The target is a PqqD family protein from Actinomycetes.

Target sequence: MSTVNDTTVLVRRLDVTARRTDQVMELSDRAEGGVLLETVIGRYVLDRDARVVWLLVDGRRTLAEIADGVAGQLDLPVADIREGVHEVSARLLDLGLVEIVSAADAEAFAQLTVSG

Starting minibinder sequence: KRYNRRMKARFYYYRSRYKEMSDEELEKIYERFIANLKADDGDDFEEMSFEEFKRQMEEEYKAQ

Every structure and binding outcome described here comes from a computational prediction rather than a measurement.

## Candidate 1: D41Y

The starting design serves as the reference until a candidate beats it. On its second helix, D41 only grazes the target's R20, and D41Y replaces this small acid with an aromatic ring. The candidate comes out behind in the prediction and has no reliable placement on the target. Lost negative charge or added bulk could be responsible, but such a faint contact explains little.

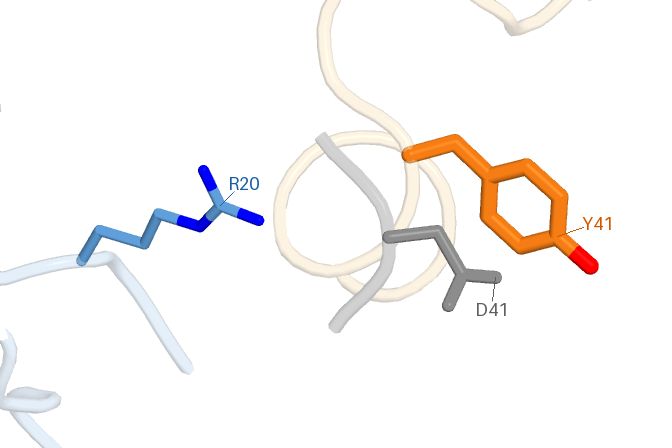
D41Y overlaid on the reference pose, with the old side chain in gray, the new one in orange and the target's R20 in blue. The close-ups each come from a single predicted structure, whose polar contacts are dashed; the text counts only contacts that most of the models share.

## Candidate 2: A35Y

Binder A35, also on helix 2, brushes the target's T17 and A18. A35Y swaps its methyl group for a large ring. This candidate underperforms in silico, with no convincing bound arrangement. There may be too little room for tyrosine beside this target strand.

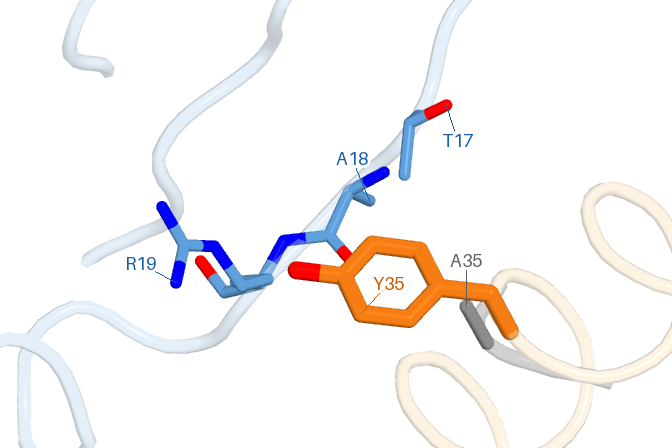
A35Y overlaid on the reference pose, beside target T17, A18 and R19.

## Candidate 3: A35E and A39E

These mutations turn two helix 2 alanines into glutamates. A35 lies lightly against target T17 and A18, while A39 rests on target A18 and R19 and hydrogen bonds through its backbone to R20 and R51. The pair ranks worse, and the model cannot place the binder with confidence. Acids might seem suited to the nearby arginines, but a close backbone approach probably leaves little space for long side chains. Either mutation could be at fault.

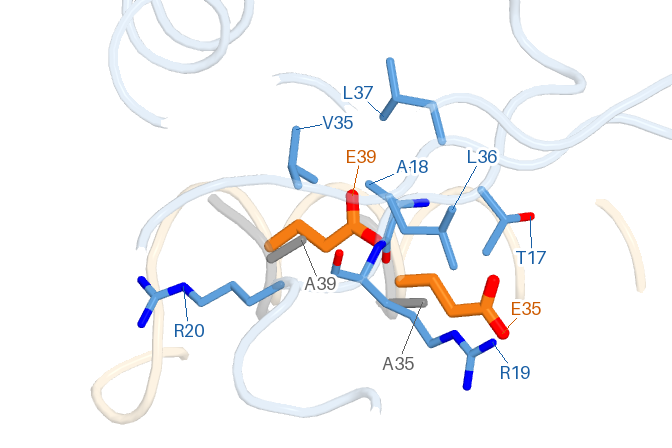
A35E and A39E overlaid on the reference pose, with target T17 to R20 and V35 to L37.

## Candidate 4: R5P and Y12M

On helix 1, R5P removes an arginine lying against the target's like-charged R60. Y12M replaces a ring resting on A108, F109 and L112 of a target helix. By the model, this candidate is less likely to bind, and its position is uncertain. Proline may disturb the binder's helix, or methionine may cover the hydrophobic patch poorly.

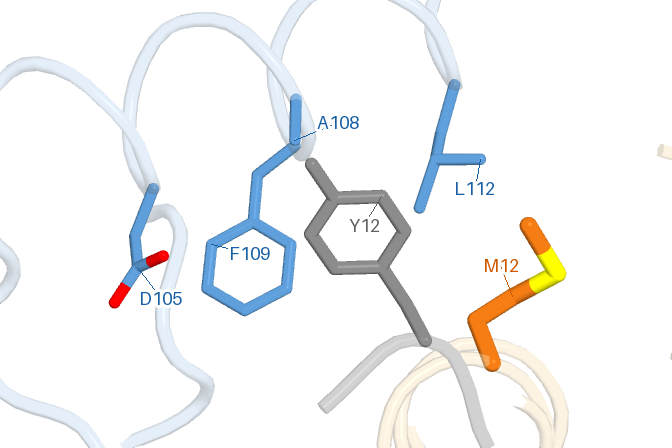
Y12M beside target D105, A108, F109 and L112.

## Candidate 5: K1S

K1S shortens the binder's first residue, a loop lysine with no lasting target contact. The candidate ranks about level with the reference and is not kept. Serine makes no steady contact either, which probably explains the tie. Elsewhere, binder R6 loses its contact with target D58, and binder A39 its backbone hydrogen bond to target R20, at no apparent cost.

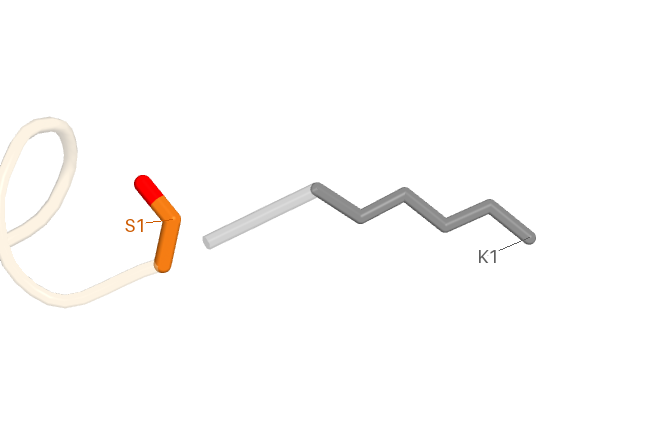
K1S, with the old binder overlaid on the new pose and no target residue near enough to draw.

## Candidate 6: Y12E

Y12E puts an acid in place of the helix 1 ring that covers target A108, F109 and L112. It scores below the reference and yields no dependable pose. The likely problem is that glutamate prefers water and offers little greasy surface to these nonpolar side chains.

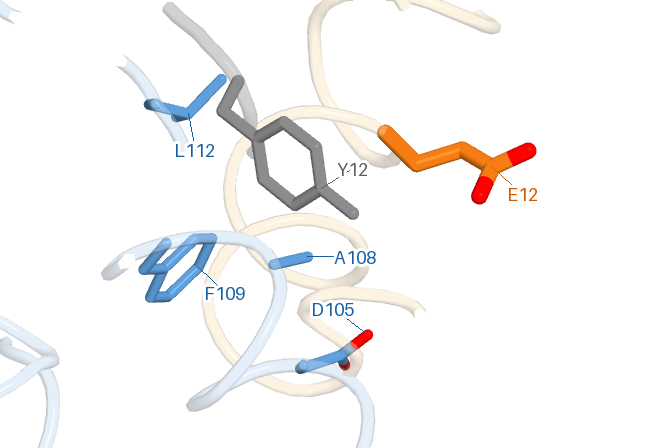
Y12E overlaid on the reference pose, facing target D105, A108, F109 and L112.

## Candidate 7: R5E and R32A

R5E reverses the charge facing the target's R60. R32A trims a helix 2 arginine that hydrogen bonds to the backbone of target L14 and leans on D15 and T17. The candidate comes out far ahead in the prediction and becomes the reference.

E5 now forms a salt bridge with target R60, while A32 keeps only the T17 contact. Binder K8 reaches target F109, and binder Y13 settles against target G59, hydrogen bonding to its backbone. Binder N36 gives up its bond to the backbone of target A18. Turning repulsion into attraction is a plausible source of the gain, but the smaller residue at 32 may also help helix 2 fit, so the credit stays with the pair.

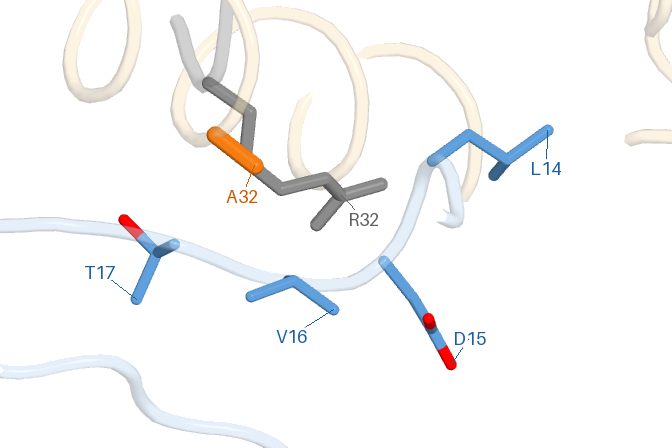
R32A beside target L14, D15, V16 and T17.

## Candidate 8: Y12F

In the new reference, binder Y12 touches target F109 and L112. Y12F removes only its hydroxyl. The prediction is essentially a tie, so the reference stands. F12 keeps those contacts and also meets target D105 and A108, suggesting that the ring does the work and the hydroxyl is dispensable.

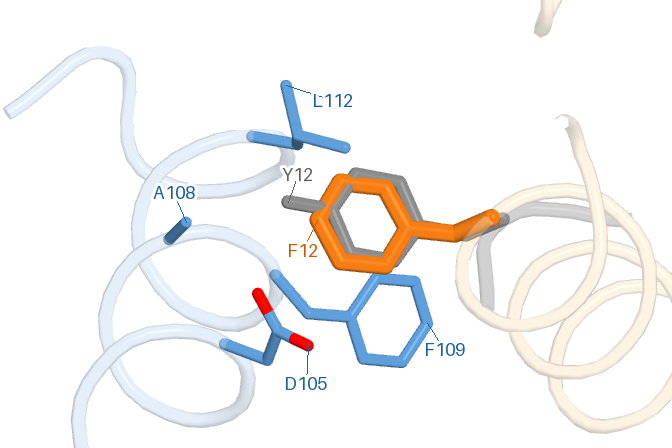
Y12F against target D105, A108, F109 and L112.

## Candidate 9: Y12L and I29M

Y12L exchanges the ring on target F109 and L112 for a branched side chain. I29M alters a helix 2 residue touching target L14 and D15. Together they rank far worse.

L12 still reaches F109 and L112, while M29 retains only L14. Binder K8 and A9 lose contact with target F109, and binder Y13 trades its hydrogen bond to target G59 for one to E99. Binder N36 regains its bond to target A18. Helix 1 may sit differently without an aromatic ring at 12, though I29M could share the blame.

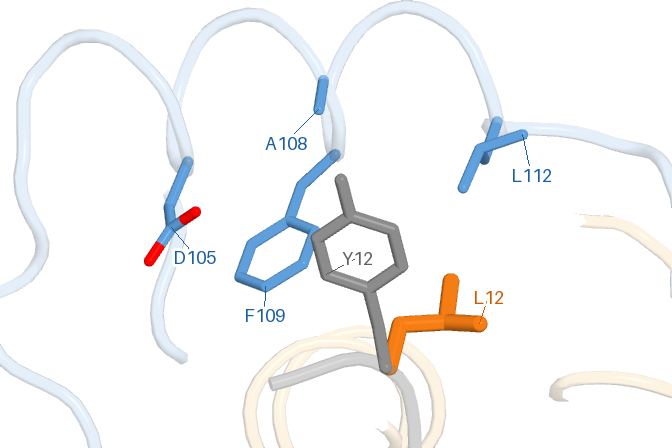
Y12L beside target D105, A108, F109 and L112.

## Candidate 10: Y12F and D41W

Y12F again removes the hydroxyl from the ring on target F109 and L112. Alongside it, D41W replaces a helix 2 aspartate that has no persistent contact in the reference. This combination outperforms in silico, and both mutations are carried forward.

F12 again touches target D105, A108, F109 and L112, while W41 only skims target R20. Since Y12F alone ties, D41W probably makes the difference. The contacts do not explain why, and the setback with D41Y in the starting design argues against a simple preference for aromatics.

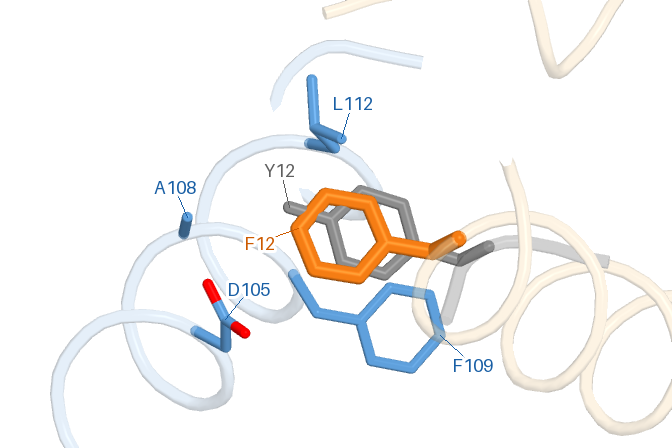
Y12F with target D105, A108, F109 and L112 around it.

## Candidate 11: F12N and Y13F

F12N places a small polar group where the ring meets target D105, A108, F109 and L112. Y13F strips the hydroxyl from its neighbor, which nestles among target V11, G59, V101, D105, A106 and F109 and hydrogen bonds to the G59 backbone. The candidate scores far below the reference, without a trustworthy pose. Lost packing at 12, the missing hydrogen bond at 13, or both could be responsible.

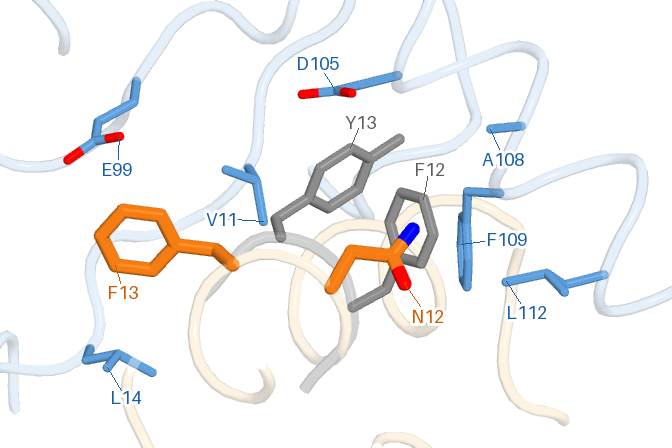
F12N and Y13F overlaid on the reference pose, with target V11, L14, E99, D105, A108, F109 and L112.

## Candidate 12: E60F

Binder E60 sits on helix 3 and has no stable contact with the target. E60F makes it large and hydrophobic. The model finds this candidate more likely to bind, and it becomes the reference. F60 rests against target L112, apparently extending the hydrophobic patch that binder F12 already covers. A salt bridge also appears between binder R15 and target D105 and may contribute.

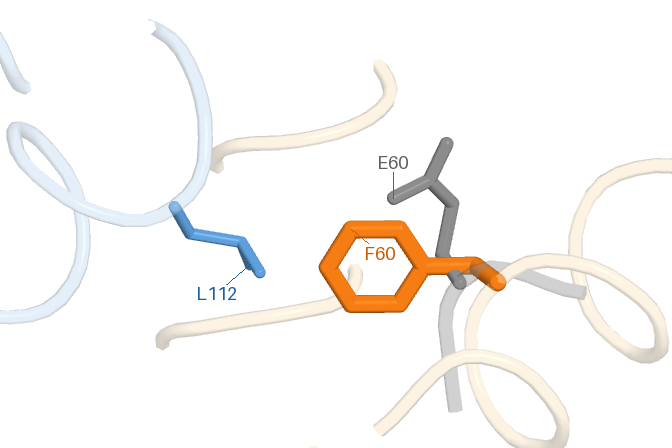
E60F next to target L112.

## Candidate 13: E5D and A39W

E5D shortens the acid paired with target R60. A39W enlarges the alanine that sits on target A18 and R19, with its backbone bonded to R20 and R51. The result falls far behind in the prediction, and no clear binding mode emerges. Tryptophan may push helix 2 off the target strand, though aspartate's shorter reach could also matter.

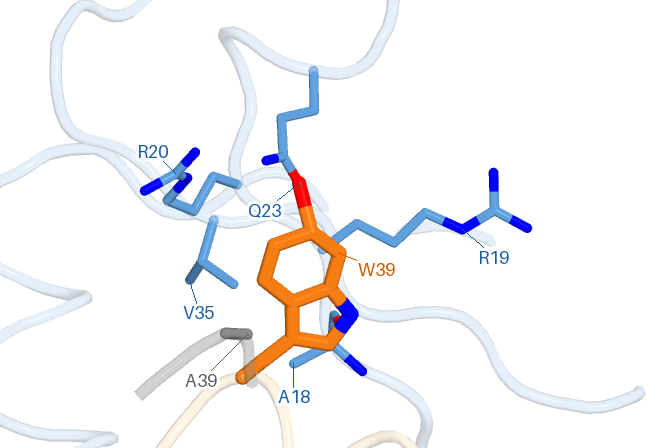
A39W among target A18, R19, R20, Q23 and V35.

## Candidate 14: Y14F and N36V

Y14F alters a helix 1 tyrosine that contacts target V11, L14 and E99 and hydrogen bonds to the R12 backbone. N36V replaces a helix 2 asparagine bonded to target R12 and the V16 backbone. The pair ranks far worse and cannot be placed reliably. Neither new side chain can form those hydrogen bonds, a likely cause, although their separate costs are unknown.

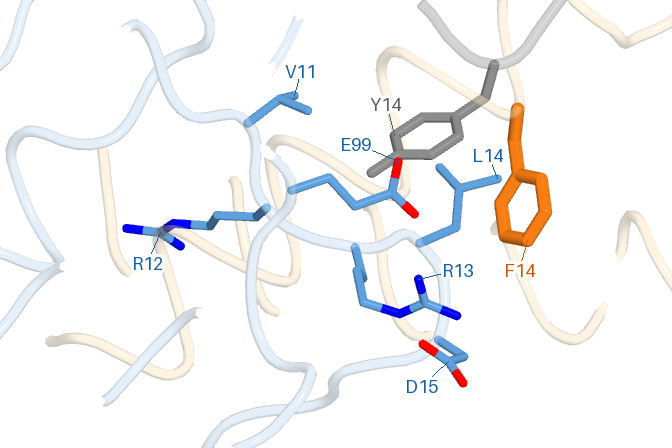
Y14F overlaid on the reference pose, with target V11 to D15 and E99.

## Candidate 15: R15Q

R15Q neutralizes the helix 1 arginine that forms a salt bridge with target D105. The candidate underperforms by a wide margin in silico, leaving its pose unresolved. Glutamine is polar but shorter and uncharged, so the charge pairing appears to matter.

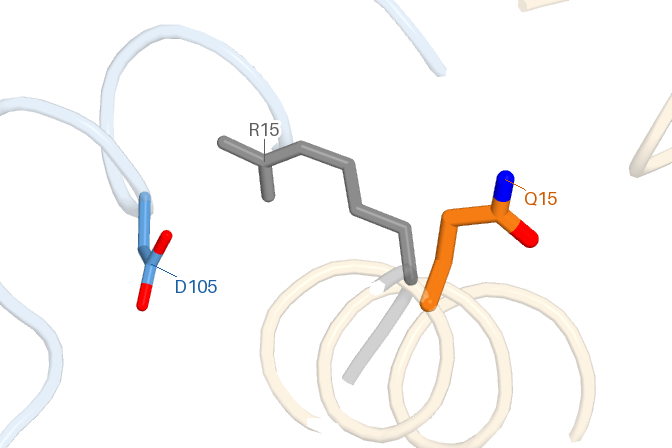
R15Q opposite target D105.

## Candidate 16: Y14W and A35G

Y14W enlarges the ring that lies on target V11, L14 and E99 and bonds to the R12 backbone. A35G removes the methyl group brushing target T17 and A18. By the model, this candidate is far less likely to bind.

W14 touches target R13, L14 and E99, losing V11 and the hydrogen bond, while G35 just grazes target A18. Binder I29 picks up target D15, but the salt bridge from binder R15 to target D105 disappears. Tryptophan may fit poorly, and glycine may loosen helix 2.

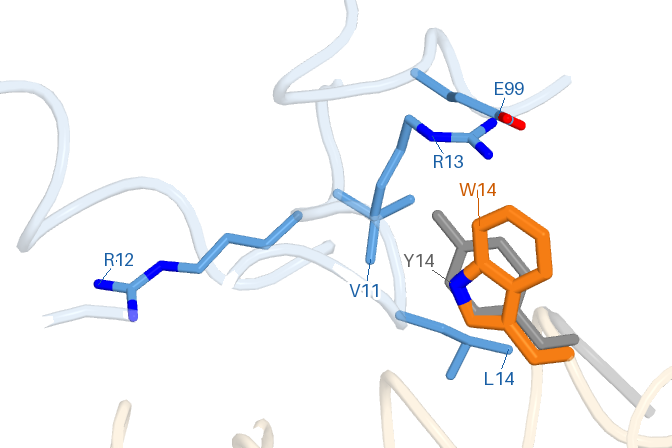
Y14W beside target V11, R12, R13, L14 and E99.

## Candidate 17: R15Y

R15Y offers target D105 an aromatic side chain in place of its arginine partner. It scores far below the reference, with no credible pose. Like glutamine, tyrosine can hydrogen bond but has no positive charge, which strengthens the case for the salt bridge.

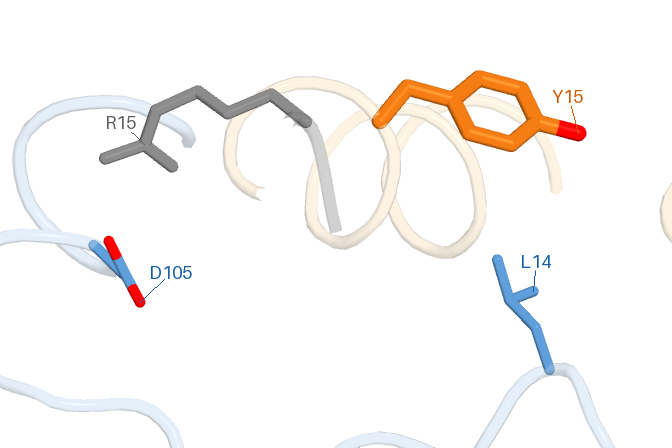
R15Y near target L14 and D105.

## Candidate 18: F12K

F12K puts a flexible, positive side chain where the ring covers target D105, A108, F109 and L112. The candidate ranks far worse, and its placement is uncertain. Lysine could in principle pair with D105, but like glutamate it seems a poor match for this mostly nonpolar patch.

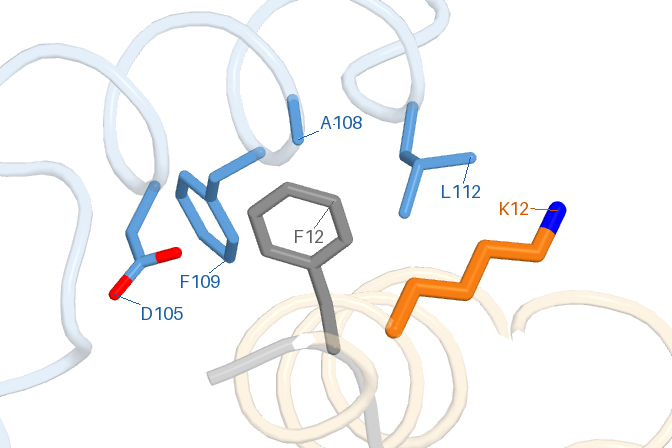
F12K facing target D105, A108, F109 and L112.

## What this target wants from a binder

The best design overall is candidate 12, which carries R5E, Y12F, R32A, D41W and E60F. It ranks far better than the start, and its interface is predicted with confidence.

Final sequence: KRYNERMKARFFYYRSRYKEMSDEELEKIYEAFIANLKADWGDDFEEMSFEEFKRQMEEFYKAQ

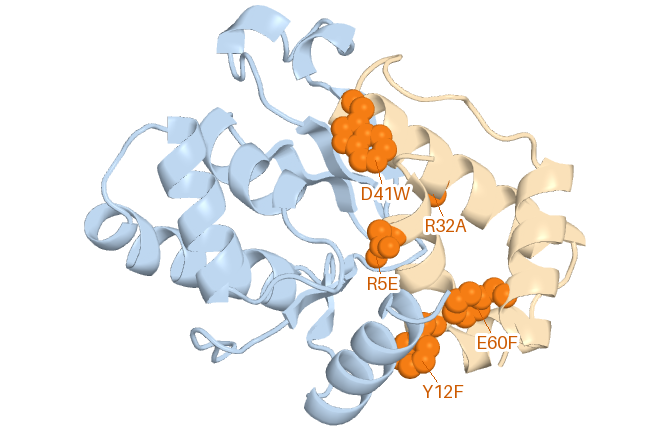
The final complex, with the target in pale blue, the binder in pale orange and side chains that differ from the start as orange spheres.

The predictions favor aromatic cover for the target helix bearing F109 and L112: phenylalanine or tyrosine at binder position 12, supported by phenylalanine at 60. Either charge at 12 fares poorly. They also favor complementary charges, with binder R15 facing target D105 and, on the evidence of paired mutations, binder E5 facing target R60.

Binder Y13, Y14 and N36 supply hydrogen bonds to the target's backbone, and the tyrosines add broad packing. These residues look worth preserving, although each is changed only alongside another mutation. Binder D40 pairs with target R12 but is never varied.

Along the target strand from T17 to R20, the favored design has alanines at binder positions 32, 35 and 39. Tryptophan at 41 seems helpful, for unclear reasons. The predictions argue against adding bulk at 35 or 39, removing the ring at 12 or neutralizing 15. Candidates that put proline or glycine into the contacting helices also fall behind, though neither mutation is tested alone.